# Fitting a helical minibinder to an adenylate cyclase

A protein surface that mixes oily and charged side chains is an awkward thing to cover. This site on an adenylate cyclase from Sulfolobaceae scatters leucines and isoleucines among lysines, arginines and acids, across several strands and the loops beside them. A binder has to fit the nonpolar parts while compensating any polar group it takes away from water.

Here, variants of a 63-residue minibinder were each compared with the running best. All structures and binding effects were predicted by computer, and none was measured in a lab.

Target: MIEKEVKIVVEYPSLDELRESLEKELKLLDIEKQEDIYFNYVYRNFKITDEAVRIRVNNKGIELTYKGPKLHSSLKAREEISIIVNDLNKTIELLRKIGFYPVITIKKSRINYLDKSFIISLDLVENLGQFIEIEAISEISDQEIQNYTSSFIRKYKIKGKLTTKSYLELLIDKYEANPKSNSNTY

Starting binder: NPGATMEEIFQAAATRQFAASGGKLSDDEIIDTILEELKPYGPKEKATRLILSLILRAIRAAQ

Backbone model:
């Protein structure tokens, strides 16, 4: 399956205003607070190898995830391996002992809605601002998600910019532009 | 049905499988069956489990 995702940097409306509009029309799926701790590795630089190791803490528990490099340049496909773990501090300690170290923590509030075949996420990301992600539940063409996104932007009068960068990439960019705000180098 | 949205497909599958179970299976057991049935659509498993759990909760509340 080819995963298709769009990210919008939202200038206006506020996510609170948008939430009010969406809840009149769309099914609320859940509300999450996510704390994502990203690790690099002492024996290979994940920024260079296009890999990621993350611990996610939210209301559903603690998840340890590995993401492999992109398998194709035209496909957003990666090998993912995830497990549920039951102790955050011990998991961090284990990773440190075997050569991993934390580099960036991403904290966000996420509200998820269902519209037809799409999940719409309203994200308030600490130190970055407000975002919308649109993700297809199943395989679709690039044109289908682009058409849906354009219609969604028009319907809710959203002013913003599309980006292909992950929140990790956006935070790295921000911290490299202002190094004194970051305690770790990625 | 080529014109159905994933939301419509999930609703129909949940309604059918809940009825077939006679209300005797857990939500996880019903969801696992539906995920197997829906493999040809290639739905994302985590999102599908969340959506189906909400649908099944609504079905049970209406009993």
């Amino acid at each position: 399956m080819i995963e298709k995702e769009v990210k919008i940097v939202v200038e206006y409306p506020s996510l609170d205003e948008l939430r009010e509009s969406l809840e009149k029309e769309l099914k609320l799926l859940d509300i999450e607070k996510q704390e994502d701790i990203y690790f690099n590795y002492v024996y290979r630089n994940f920024k260079i190898t296009d890999e990621a190791v993350r611990i996610r803490v939210n209301n559903k528990g603690i998840e340890l995830t590995y993401k492999g490099p992109k398998l194709h340049s035209s496909l957003k496909a990666r090998e993912e391996i995830s497990i549920i773990v039951n102790d955050l501090n011990k998991t961090i300690e284990l990773l440190r002992k075997i050569g991993f170290y934390p580099v960036i923590t991403i904290k966000k509030s996420r509200i998820n809605y269902l519209d037809k075949s799409f999940i719409i996420s309203l994200d308030l990301v600490e130190n970055l601002g407000q975002f919308i992600e649109i993700e297809a539940i199943s395989e679709i063409s690039d044109q289908e998600i682009q058409n849906y996104t354009s219609s969604f932007i028009r319907k809710y009068k959203i002013k913003g910019k599309l980006t292909t960068k992950s929140y990790l990439e956006l935070l790295i960019d921000k911290y490299e532009a202002n190094p004194k705000s970051n305690s770790n180098t990625y | 049905n080529p014109g159905a949205t994933m939301e419509e497909i999930f609703q129909a599958a949940a309604t059918r499988q809940f009825a077939a179970s006679g209300g005797k299976l857990s939500d996880d057991e019903i969801i696992d069956t539906i995920l197997e049935e829906l493999k040809p659509y290639g739905p994302k498993e985590k999102a599908t489990r969340l959506i189906l759990s909400l649908i099944l909760r609504a079905i049970r509340a209406a009993q």

At the start, the binder's first helix lay against target Leu114, Lys116, Ser117 and Ile137. A binder loop carrying Lys44 ran alongside target residues 135 to 137, and the third helix covered target Leu29.

## The third helix on the target's strands

The first mutant was I51A, which shortened a binder side chain resting on target Leu29 and Leu114. Predicted affinity was far lower. The binder could not be placed reliably, suggesting that in this setting it depended on the isoleucine's nonpolar bulk.

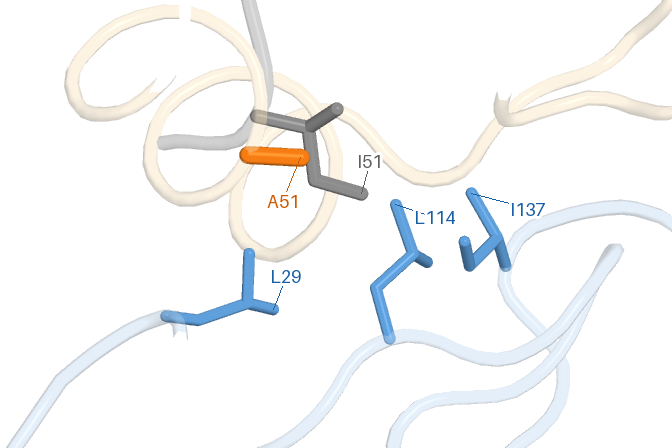
I51A near target Leu29, Leu114 and Ile137, with the old side chain in gray, the new one in orange and target residues in blue. Throughout, dashed lines are the polar contacts of just the one model drawn; the text counts only contacts that most of the models share.

T48A+A58D changed two lightly engaged positions on the same helix: Thr48 grazed target Ile137, and Ala58 had no lasting contact. The predicted effect was positive, and this became the running best. Asp58 formed a salt bridge with target Lys27, while Ala48 made no steady contact. Binder Tyr41 and Gly42 gained backbone hydrogen bonds to target Glu139, and binder Lys44 lost its links to target Glu135 and Ala136. The new charge pair was a plausible cause, though neither swap was tested alone.

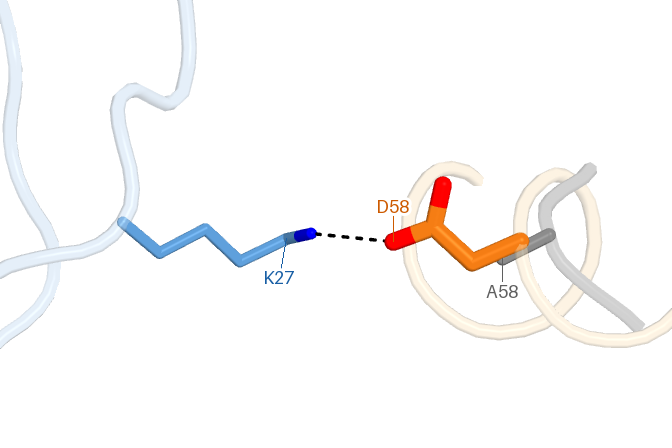
A58D beside target Lys27.

In F10Y+L50F, binder Phe10 had leaned on target Ile137, and Leu50 had only brushed target Leu29 and Asp30. The pair had a strongly negative predicted effect. Tyr10 added a hydrogen bond to the Ile137 backbone, and Phe50 settled against target Asp30, Asn112 and Ile119. However, binder Met6, Glu7 and Tyr41 lost hydrogen bonds, and binder Lys46 approached the like charges of target Arg54 and Arg56. The larger side chains may have won local contacts at the expense of the overall fit.

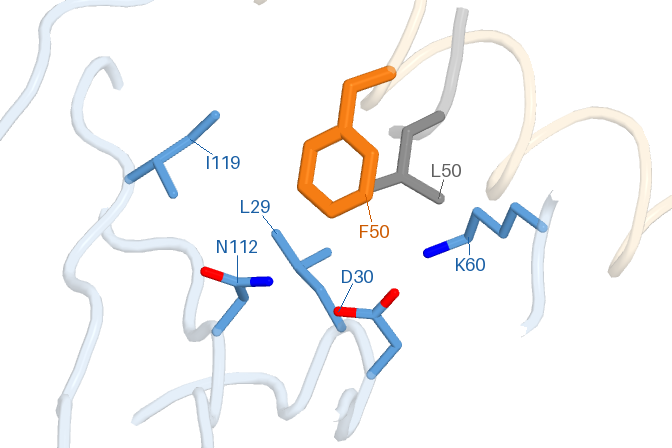
L50F among target Leu29, Asp30, Lys60, Asn112 and Ile119.

## Both contact helices

M6I+D58E altered binder Met6, which lay against target Ser117 and Ser138, and Asp58, the partner of target Lys27. Predicted affinity fell sharply, and no dependable bound arrangement emerged. Isoleucine branches close to the backbone and glutamate holds its charge farther out than aspartate, so either might have upset the geometry.

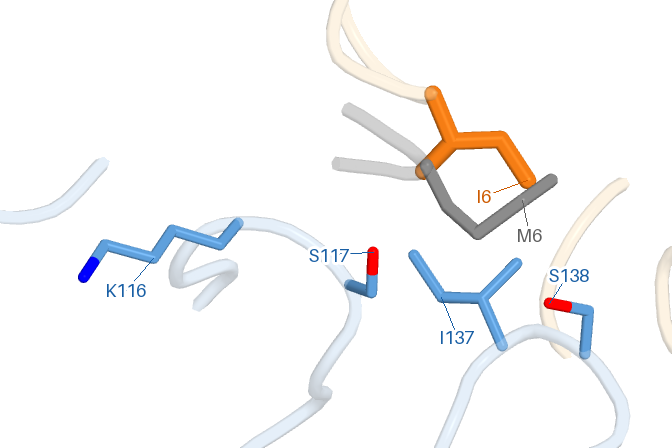
M6I with target Lys116, Ser117, Ile137 and Ser138.

Next came L50I+L54Y. Binder Leu50 had skimmed target Leu29 and Asp30, while Leu54 had pressed on target Lys27 and Leu29. The predicted effect was large and negative. Ile50 only grazed target Lys60, and Tyr54 kept Leu29 but lost Lys27. The aromatic ring may have been too bulky there, although its effect could not be separated from that of the branched Ile50.

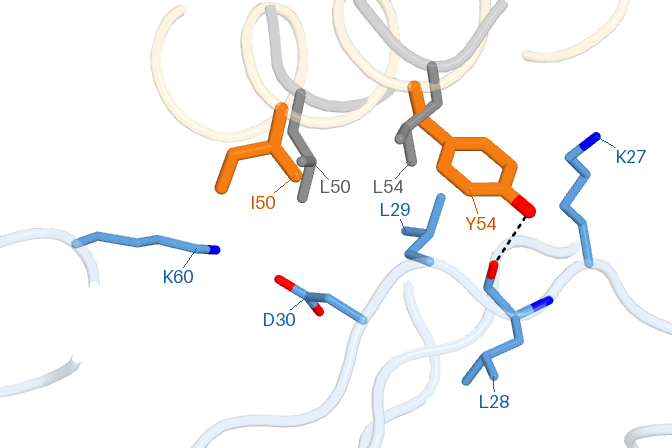
L54Y and L50I with target Lys27, Leu28, Leu29, Asp30 and Lys60.

I51A was then made in the running best containing T48A+A58D, where binder Ile51 touched target Leu29, Leu114 and Ile137. Predicted affinity came out much lower. Ala51 retained Leu114 and Ile137 but no longer reached Leu29, and binder Lys46 moved near target Arg54 and Glu80. With these neighbours, the helix perhaps could not settle to make up for the missing bulk.

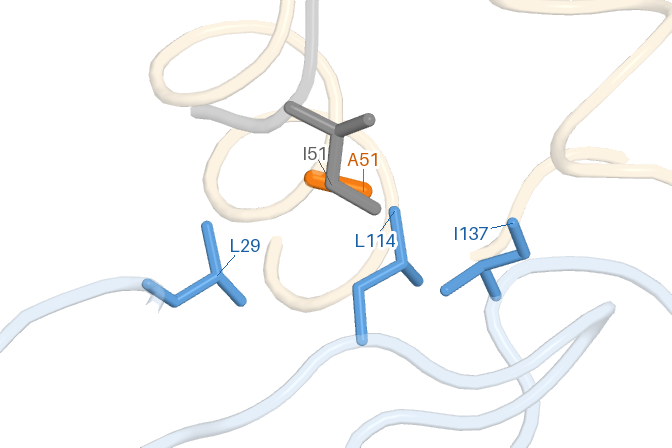
I51A with target Leu29, Leu114 and Ile137.

## Around the binder's loop

Y41F+P43A removed the hydroxyl of binder Tyr41, whose backbone bonded to target Glu139, and the ring of Pro43, which lightly touched target Ile137 and Ser138. The result was far lower predicted affinity. Both new residues made only glancing contact, and positions 41 and 42 lost their backbone bonds to Glu139, although binder Lys44 regained its salt bridge with target Glu135. Proline restricts backbone motion, so its removal may have loosened the loop, but Y41F could also have contributed.

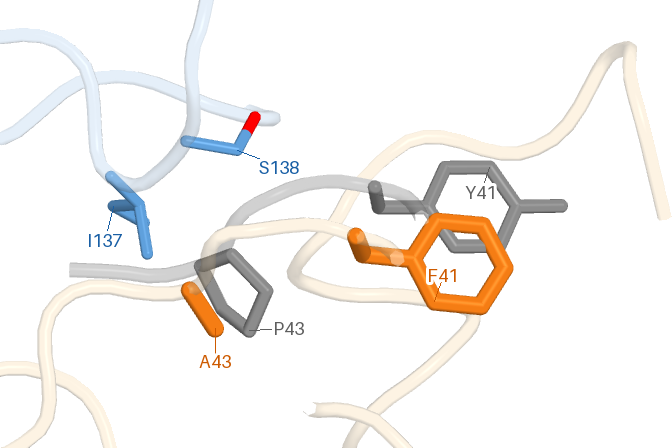
Y41F and P43A near target Ile137 and Ser138.

E7A+Y41L changed the same tyrosine along with binder Glu7, which lay on target Leu114 and Lys116 and hydrogen-bonded to the latter's backbone. Predicted affinity was essentially unchanged, so the running best stood. Ala7 preserved the packing and the backbone-to-backbone bond, while Leu41 merely brushed target Ser138 and Glu139. Apparently neither the acid nor the aromatic ring was essential.

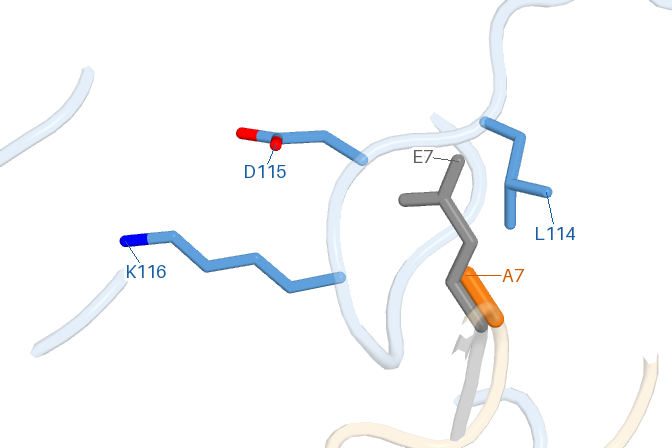
E7A beside target Leu114, Asp115 and Lys116.

K44E reversed the charge of binder Lys44, which touched target Met1 and Ile137 and paired with the Ile137 backbone. The predicted effect was severely negative, leaving the binder without a reliable placement. A likely reason was repulsion from the nearby target acids Glu135 and Glu139.

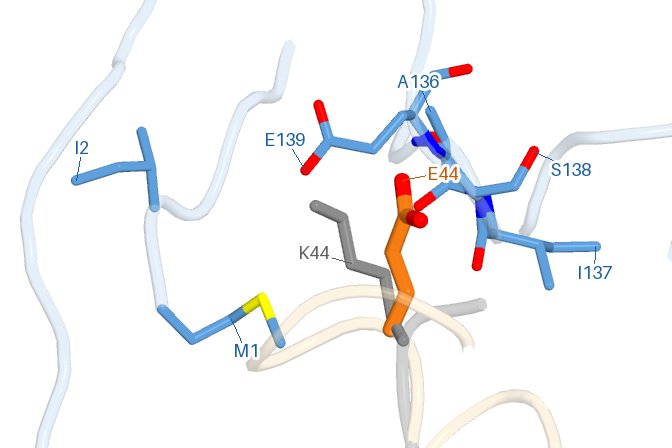
K44E laid onto the earlier design's pose, with target Met1, Ile2, Ala136, Ile137, Ser138 and Glu139.

## The patch around target Lys27, Leu29 and Leu114

L54A trimmed the binder leucine lying across target Lys27 and Leu29. Predicted affinity was higher, and the swap joined the running best. Ala54 still touched Leu29, and binder Lys44 recovered a hydrogen bond to the backbone of target Ala136, though the backbone bonds to target Glu139 disappeared. The contacts did not clearly explain the gain. A small residue may have let the helix sit more comfortably, consistent with the earlier tyrosine mutant.

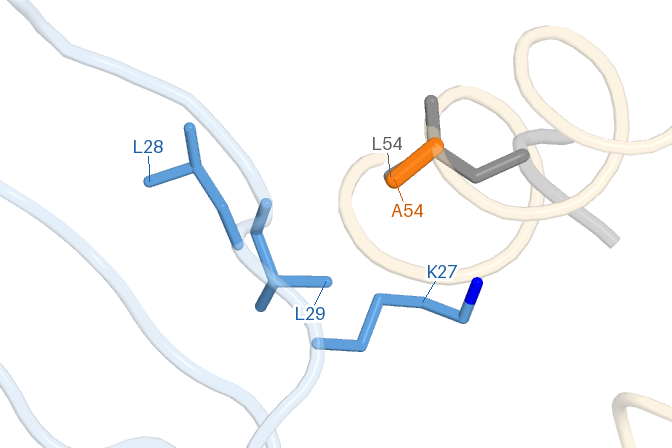
L54A with target Lys27, Leu28 and Leu29.

E7Y+D58R replaced two binder acids. Glu7 held target Leu114 and Lys116 but now sat near the like charge of target Asp115, and Asp58 paired with target Lys27. The predicted effect was negative. Tyr7 lay against Lys27 and Leu114, while Arg58 bonded to the backbone of target Leu28. The salt bridge was gone, as was the binder's hold on target Lys116 and Ser117, and either loss could have accounted for the decline.

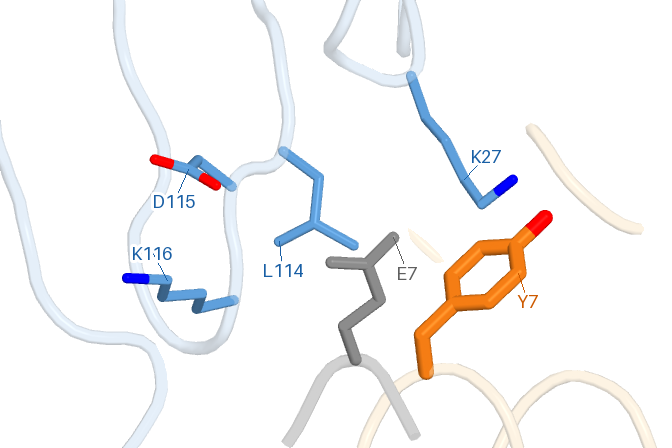
E7Y among target Lys27, Leu114, Asp115 and Lys116.

I51A was next made alongside Ala54, with binder Ile51 now touching target Leu29, Leu114, Ile119 and Ile137. This time predicted affinity rose, making it the running best. Ala51 touched only Leu114, but binder Gly42 regained its backbone bond to target Glu139, and binder Met6 and Lys44 reached target Ser138. Only L54A distinguished this background from that of the previous I51A attempt. Perhaps two alanines a helical turn apart allowed a seating that Leu54 had obstructed.

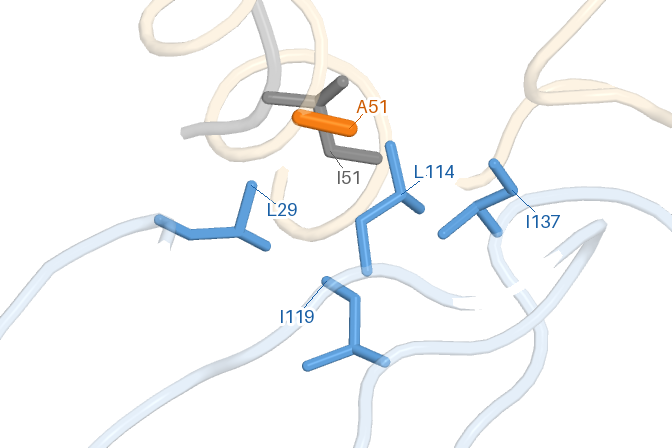
I51A with target Leu29, Leu114, Ile119 and Ile137.

## The rim and centre of the interface

E7Y+K44I changed binder Glu7, still on target Leu114 and Lys116, and Lys44, which by now formed a salt bridge with target Glu139 and a hydrogen bond to the backbone of target Ile2. Predicted affinity dropped steeply. Both replacements kept their packing and backbone pairing, but Ile44 could not make the lysine's polar contacts. Losing that positive charge was a reasonable explanation given K44E, although Tyr7 may have shared the blame.

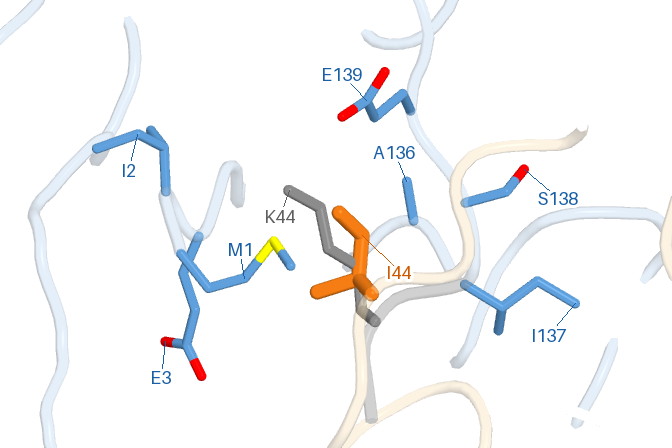
K44I with target Met1, Ile2, Glu3 and Ala136 through Glu139.

A51E put an acid where binder Ala51 met target Leu114. Its predicted effect was strongly negative, and the modelled complex became uncertain. Glutamate probably paid a heavy price for leaving water to face a nonpolar patch.

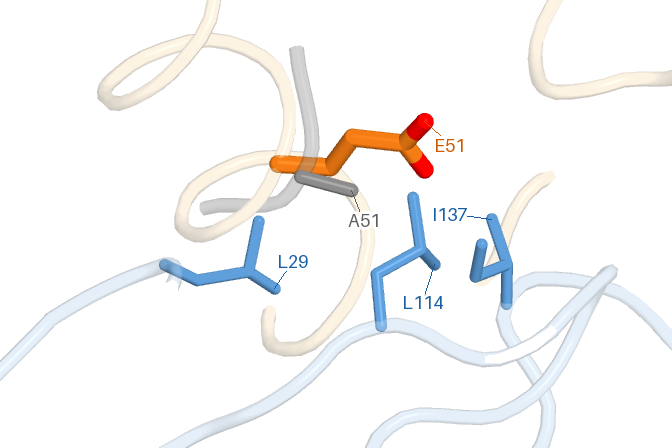
A51E near target Leu29, Leu114 and Ile137.

N1K changed the binder's terminal Asn1, which had no persistent contact with the target. The predicted effect was neutral, and the swap was not kept. Lys1 also found no steady partner, presumably because it lay too far from the interface.

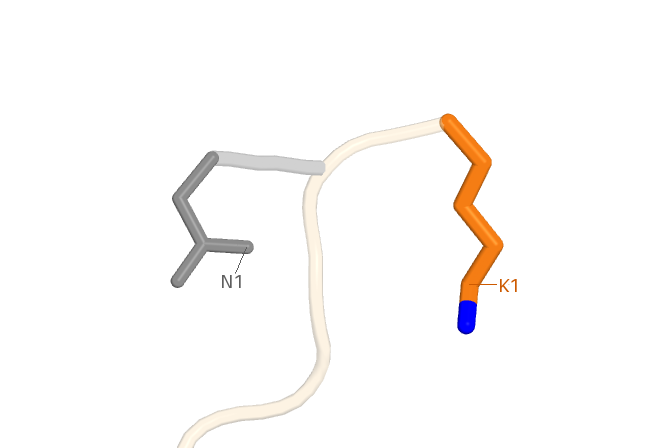
N1K with the old binder laid onto the new pose and no target residue near enough to draw.

## The interface as a whole

The best design overall carried T48A+I51A+L54A+A58D. Its predicted affinity was far higher than that of the start, and its interface was modelled with confidence.

Final binder: NPGATMEEIFQAAATRQFAASGGKLSDDEIIDTILEELKPYGPKEKAARLALSAILRDIRAAQ

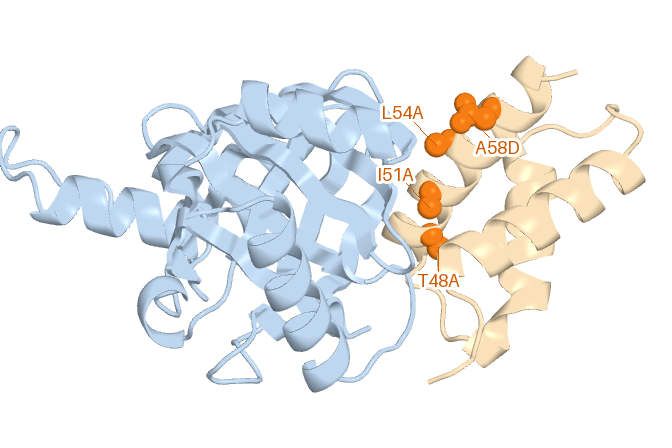
The final complex, with the target in pale blue, the binder in pale orange and side chains that differ from the start as orange spheres.

On the binder's third helix, the predictions favored small nonpolar side chains at positions 51 and 54, facing target Leu114 and Leu29. Alanine at 51 helped only once 54 was also alanine. They also favored designs with aspartate at 58, opposite target Lys27, though that residue was never tested in isolation.

In the binder's loop, the preferred arrangement was lysine at 44, paired with the backbone of target Ile137 and close to target Glu139, with Gly42 and Pro43 retained. On the first helix, it kept Met6 against target Ser117 and Phe10 against target Ile137, while position 7 seemed to need its backbone bond to target Lys116 more than its charge.

The predictions argued most directly against acids at binder positions 44 and 51. Evidence from paired swaps also counted against aromatic rings at 7, 50 and 54, and against isoleucine at 6 or 44. Overall, they favored a low, nonpolar helix face flanked by backbone hydrogen bonds and complementary charges.